Designing a minibinder against a Vibrio DUF6129 protein

The target is a DUF6129 domain-containing protein from Vibrio, or possibly one domain of it. Its site is largely helical, with nonpolar side chains among polar ones and further residues supplied by loops and a strand.

Target sequence: MTTMDVVIVGEADIQQIGTVLEGLEYVDDDMISRMRLAYPHIRFTLCSEDDTGEREPYASYCGFDIHLVSSGAGACSLLTHNIEQCTGLVIALHEE

The starting binder has 63 residues and meets the site mainly with two helices: QPKMTFKEAMRYLNRLLSALRMVIANGPEAPGAKNLIEILEIEIAKTRREIRRAAKEEGVAIQ

Modelled complex:
Amino acid sequence: MTTMDVVIVGEADIQQIGTVLEGLEYVDDDMISRMRLAYPHIRFTLCSEDDTGEREPYASYCGFDIHLVSSGAGACSLLTHNIEQCTGLVIALHEE
Amino acid sequence: QPKMTFKEAMRYLNRLLSALRMVIANGPEAPGAKNLIEILEIEIAKTRREIRRAAKEEGVAIQ
């Protein structure tokens, strides 16, 4: 059976990604690059929690939050809470 | 990454092993699981080397 061209990010994948990242000493651009290799179908963005403002995250971990994003019209990424629309993850690092 | 003390490195190793056990328990066949295991195993190996280095520097007896 041929797989579909579009791969939606699954809730189980998000949980595993979050737990693995939480276990690591820190999350930086190098680790995100390794995650992109592990999940080539997921768009990862690393930012500060200041960049997401007061928006409620999809999941919170020690050291960062995860927000879901969709490919919005006009090439803009839009934060979403709807997993069926999720094509990427924003990893928002906590400031300390 | 600054050098870890022996205690810090041992704590980190335990965290990595716990994460690895979780990935395996959820199913090593899940999408991306094999790559997550590889990431964790690389970090574990680095941490075991750090433990040996820190043990020598701090005079801690290890196996």

All structures and outcomes here come from computation, and none has been measured. Each variant carries mutations in the binder and is compared with the template, the best design so far.

What does Leu36→Ile do in the second helix? It is predicted to impair binding severely. Leucine rests against target Gln16, Val20, Met35 and Tyr39, whereas the variant has no reliable placement. Isoleucine is equally large but branches nearer the backbone, so shape probably matters here.

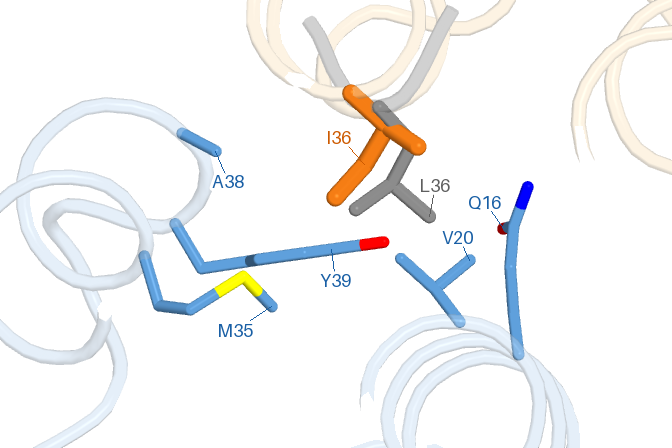
Leu36→Ile, with the old side chain gray, the new one orange, and target Gln16, Val20, Met35 and Tyr39 blue. Here and below, any dashes link polar atoms that lie close in one sampled model; the discussion ignores those that don't recur across predictions.

How does Gln1→Leu + Arg15→Gln + Asn26→Ser fare? Predicted binding is greatly impaired. Gln1 lies against target Tyr26, Asn26 grazes target Gln16, and Arg15 forms a hydrogen bond to the target's Gly23 backbone and a salt bridge with its Glu25. Losing that charge may be why the variant cannot be placed, though no mutation is isolated.

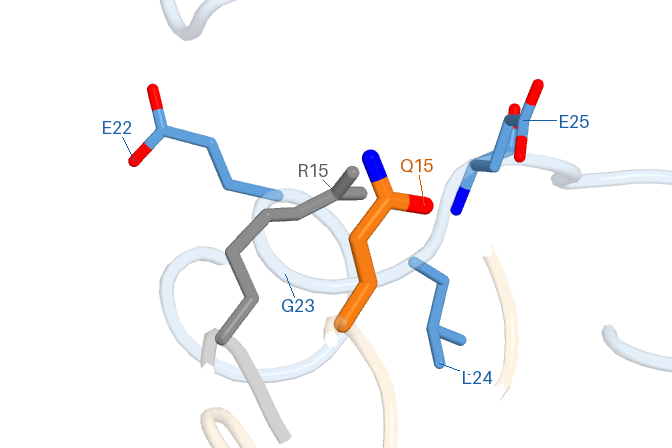
Arg15→Gln beside target Gly23 and Glu25.

What about Leu40→Pro? This is predicted to impair binding sharply, leaving no dependable complex. Leu40 touches target Val20 from the second helix, which proline, lacking a backbone amide hydrogen, probably distorts.

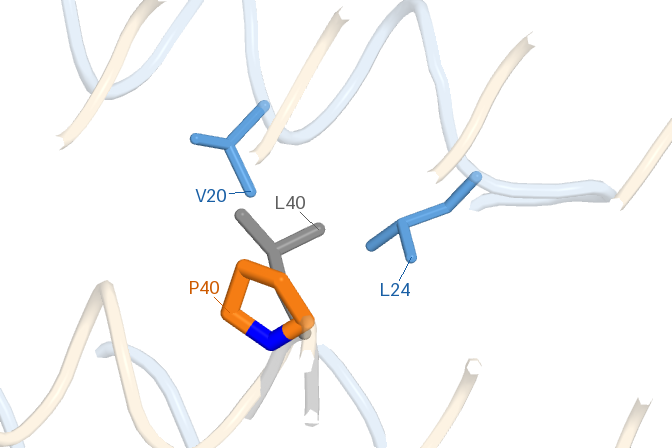
Leu40→Pro, laid onto the template's pose, near target Val20 and Leu24.

Does Glu43→Gly change anything? Yes, it is predicted to impair binding heavily. Glu43 leans on target Leu24, and with glycine the binder's position becomes uncertain. Removing the side chain may both cost that packing and loosen the helix.

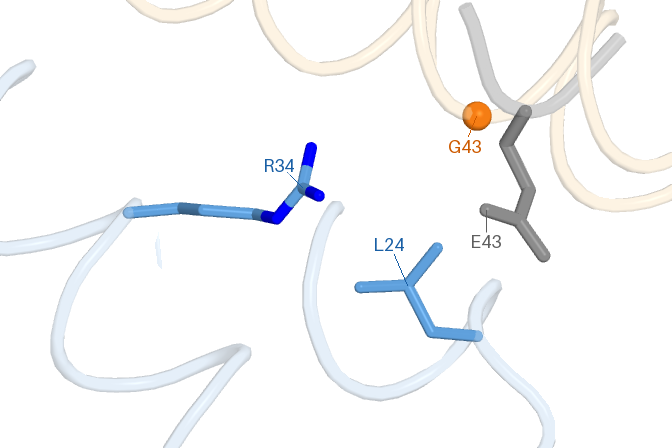
Glu43→Gly near target Leu24 and Arg34.

What follows from Ile39→Trp? Binding is predicted to be impaired. Ile39 fits against target Met31 and Arg34. The variant has no trustworthy fit, perhaps because the indole ring is too bulky for that space.

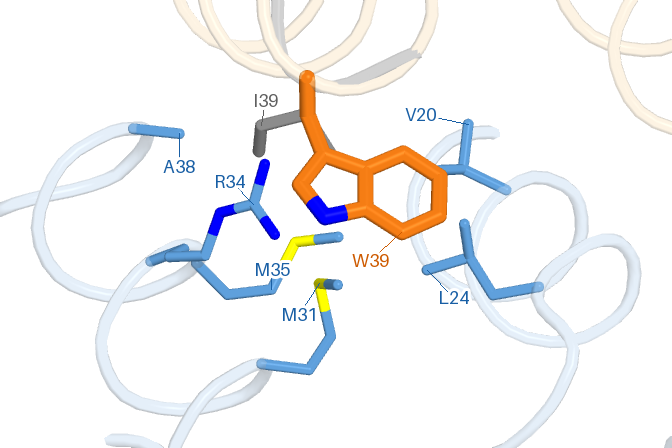
Ile39→Trp, overlaid on the template's pose, with target Met31, Arg34 and Met35.

And Val23→Met, in the first helix? It too is predicted to impair binding. Valine only brushes target Gln16 and Val20, and methionine's contacts cannot be assigned, so the cause is unclear.

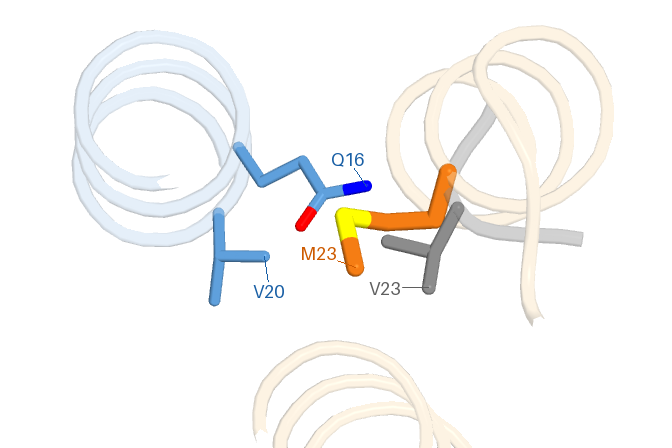
Val23→Met beside target Gln16 and Val20.

Where does Arg15→His + Asn26→Tyr + Glu43→Arg lead? To a large predicted impairment of binding, with no settled arrangement. Histidine, short and mostly neutral, is unlikely to keep the salt bridge to target Glu25, but the changes beside target Gln16 and Leu24 could also contribute.

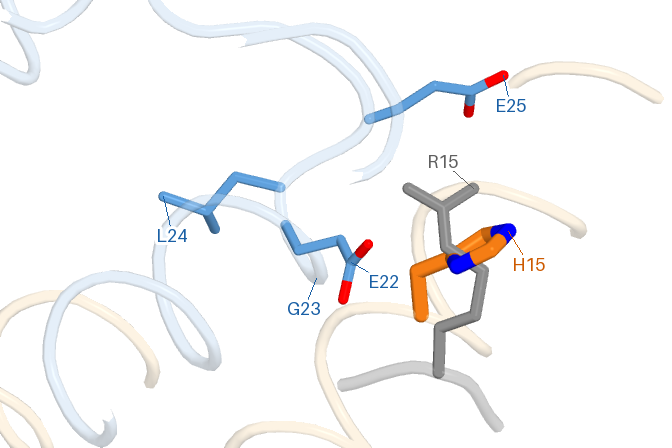
Arg15→His near target Gly23 and Glu25.

What happens with Leu16→Met + Asn26→Gln + Glu43→His? The combination is predicted to impair binding strongly. Leu16 skims target Gly23 and Leu24, and Asn26 skims target Gln16. Glu43, on target Leu24, may have the most to lose, but no credible complex emerges to confirm it.

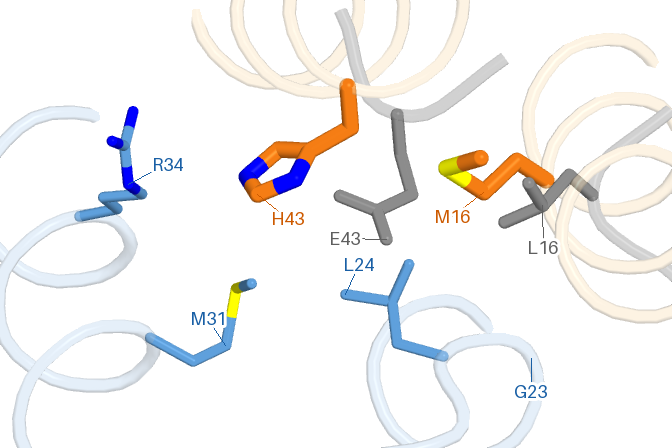
Glu43→His and Leu16→Met with target Gly23, Leu24, Met31 and Arg34.

How about Arg15→Phe + Leu36→Ser + Ile39→Val? Modelled binding is severely impaired, and the geometry is unresolved. Target Glu25 loses its charged partner while the nonpolar side chains facing target Val20 and Met31 are replaced by smaller ones, plausibly weakening the hold of both helices.

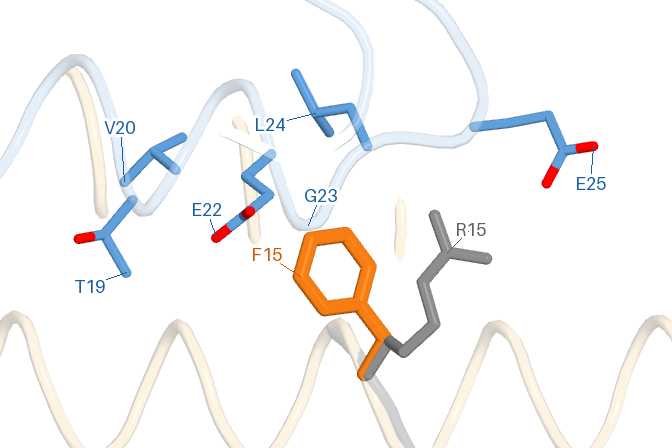
Arg15→Phe, superposed on the template's pose, near target Gly23 and Glu25.

What comes of Arg15→Ile + Pro31→Tyr + Asn35→Phe? It is predicted to impair binding. Pro31 lightly touches target Tyr39, and Asn35 hydrogen-bonds to the backbone of target Ala38. The new contacts are uncertain, but nonpolar side chains cannot reproduce the polar bonds of Asn35 and Arg15, which may explain the result.

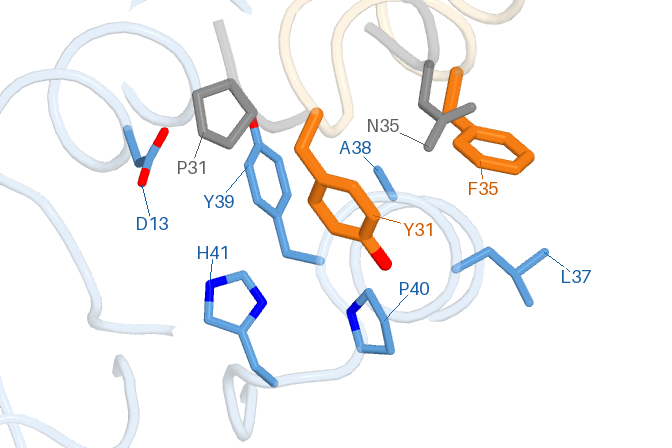
Pro31→Tyr and Asn35→Phe beside target Ala38 and Tyr39.

What does Leu40→Asp bring? A steep impairment of predicted binding, with no convincing placement. A charge probably suits nonpolar target Val20 poorly, and aspartate, like proline, favors a helix less than leucine does.

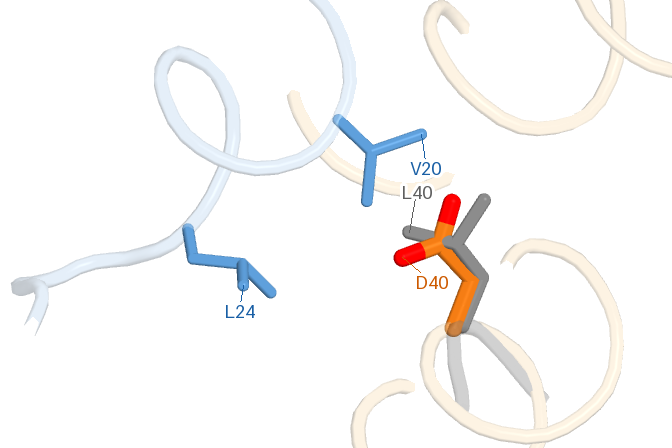
Leu40→Asp, laid onto the template's pose, near target Val20 and Leu24.

How does Tyr12→Lys + Arg15→Tyr + Leu16→Thr compare? It is expected to impair binding. Tyr12 lies along target Leu24 and Glu25 and hydrogen-bonds to the latter's backbone. Replacing it along with Arg15 and Leu16 probably releases this target loop, though the variant's contacts cannot be read.

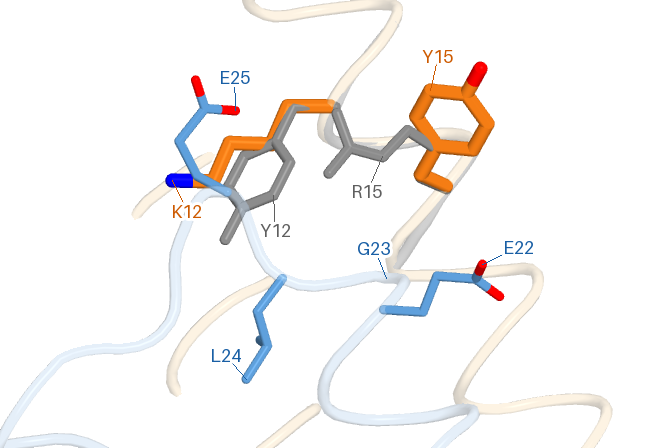
Tyr12→Lys and Arg15→Tyr, overlaid on the template's pose, with target Gly23, Leu24 and Glu25.

What about Ala19→Leu? It is predicted to improve binding greatly. Alanine makes no lasting contact, whereas leucine reaches from the first helix to target Thr19, Val20 and Gly23. It probably fills space left open beside the glycine, outweighing the contacts lost between binder Met22 and target Gln16 and between binder Leu40 and target Val20. This variant becomes the template.

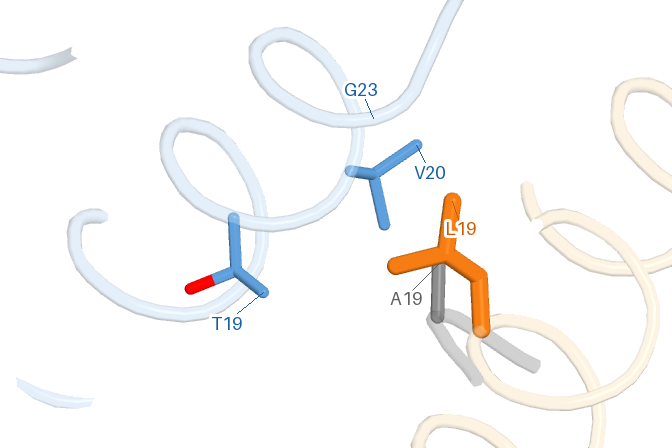
Ala19→Leu with target Thr19, Val20 and Gly23.

What does Leu19→Trp + Asn35→Tyr + Ile39→Met do to this template? Predicted binding is badly impaired, and no clear complex forms. Tryptophan may overfill the space leucine occupies, although the mutations facing target Ala38, Met31 and Arg34 could share the blame.

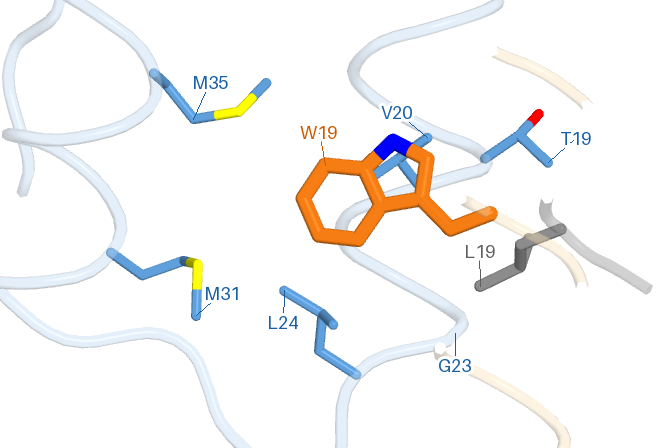
Leu19→Trp near target Thr19, Val20, Gly23 and Leu24.

And Asn26→Gln alone? It is predicted to impair binding. In this template both amides hydrogen-bond to target Gln16, so the contacts do not explain the difference.

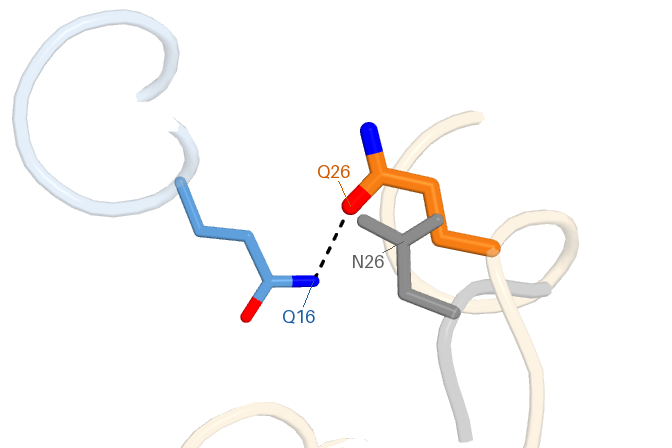
Asn26→Gln beside target Gln16.

Does Gln1→Asn matter? Predicted binding stays about the same, and the template is kept. Either residue only grazes target Tyr26 from the binder's terminal loop, so little seems to depend on its length.

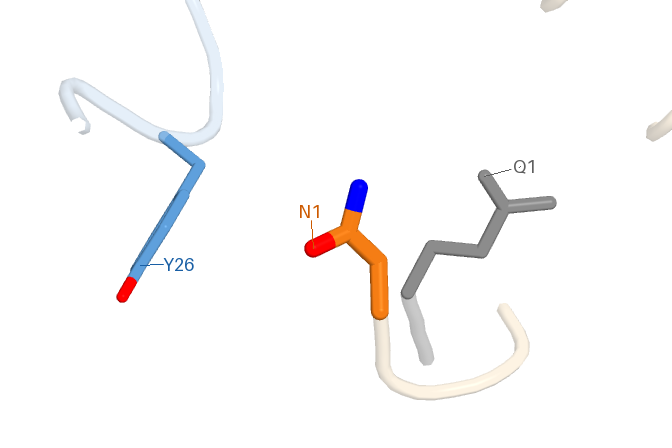
Gln1→Asn beside target Tyr26.

How does Leu19→Val + Val23→Ala + Leu36→His fare? It is predicted to impair binding drastically, leaving the interface undefined. Leu19 and Val23, which now rests on target Gln16, both shrink, while a polar ring replaces the leucine facing target Val20 and Met35. Lost nonpolar packing is a likely cause.

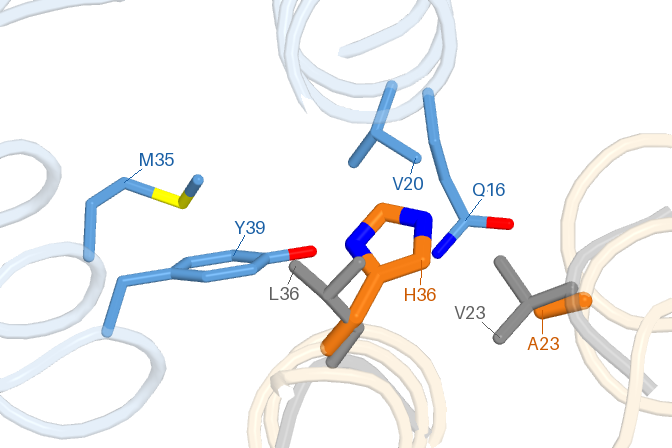
Leu36→His and Val23→Ala, superposed on the template's pose, with target Gln16, Val20, Met35 and Tyr39.

What happens with Asn26→Gln + Gly32→Ile + Asn35→Ala? Together they are predicted to improve binding greatly, and all are carried forward. Gly32 scarcely reaches target Ala38 and Tyr39, whereas isoleucine settles against target Ile17 and Tyr39. Position 35 trades target Ala38 for target Met35, and Gln26 keeps the hydrogen bond to target Gln16.

Nearby, binder Pro31 gains packing with target Tyr39, binder Leu40 regains target Val20, and binder Leu36 exchanges target Met35 and Tyr39 for target Ile17. Since Asn26→Gln alone is unfavorable, the gain probably involves the other mutations, perhaps through added nonpolar contact and a steadier helix, but neither is tested separately.

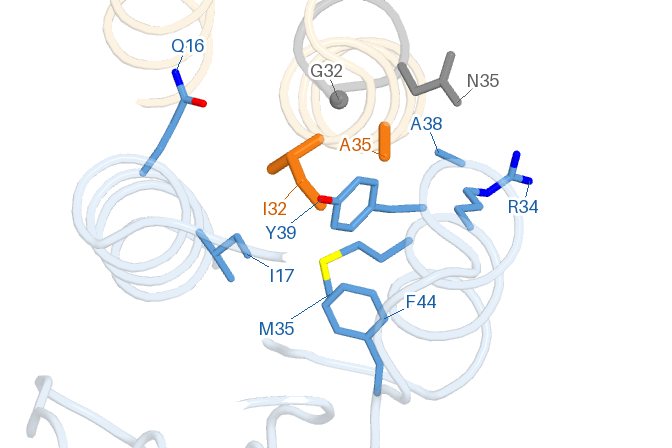
Gly32→Ile and Asn35→Ala with target Ile17, Met35, Ala38 and Tyr39.

Where does Pro2→Met + Ala33→Leu + Lys46→Tyr lead? Binding is predicted to be strongly impaired. Position 2 loses its packing against target Glu25 and Tyr26, position 46 loses a faint touch on target Tyr26, and position 33 still only skims target Gln16. Binder Met4 also leaves target Glu25, and binder Glu43 loses a hydrogen bond to target Tyr26, suggesting a looser hold on that loop.

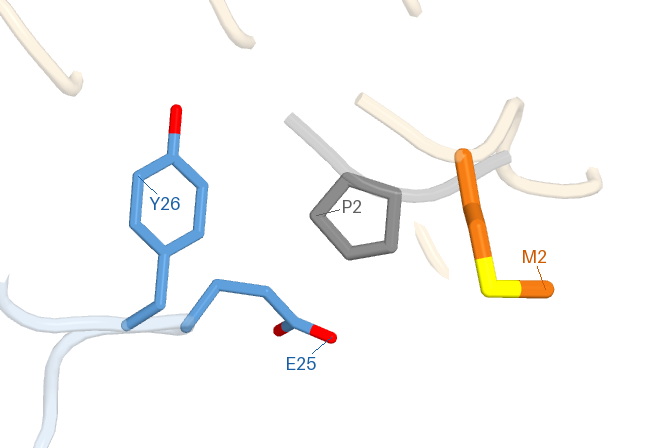
Pro2→Met beside target Glu25 and Tyr26.

The best design overall carries Ala19→Leu + Asn26→Gln + Gly32→Ile + Asn35→Ala and is predicted to bind far better than the start, with a confidently modelled interface: QPKMTFKEAMRYLNRLLSLLRMVIAQGPEAPIAKALIEILEIEIAKTRREIRRAAKEEGVAIQ

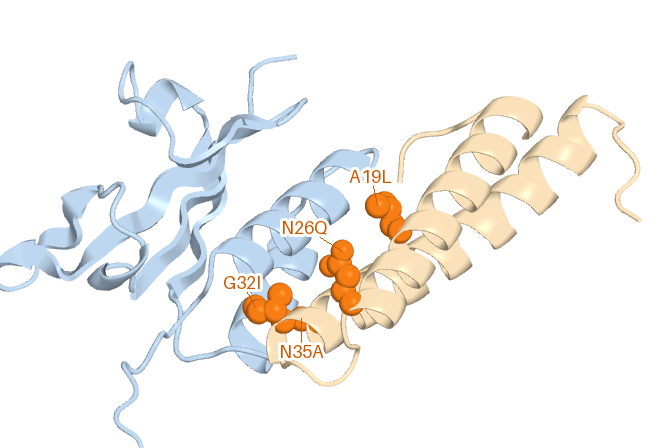
The final complex, with the target pale blue, the binder pale orange, and side chains that differ from the start as orange spheres.

What, then, does this target want? The predictions favor a closely fitted nonpolar center, with binder Leu19 against target Val20 and Gly23, binder Leu36 and Leu40 around target Val20, and binder Ile39 against target Met31 and Arg34. They also favor binder Ile32 and Ala35, facing target Ile17, Tyr39 and Met35, though only as a set with binder Gln26.

At the edges, the favored design holds the target's Gly23 to Tyr26 loop through the binder's Pro2, aromatic Tyr12, positive Arg15 and hydrogen-bonding Glu43, of which only Glu43 is tested alone. Binder Glu38 adds a salt bridge to target Arg34. The predictions argue against isoleucine at binder position 36, tryptophan at 39, methionine at 23, proline or aspartate at 40, glycine at 43, and combinations that give up Arg15 or Leu19.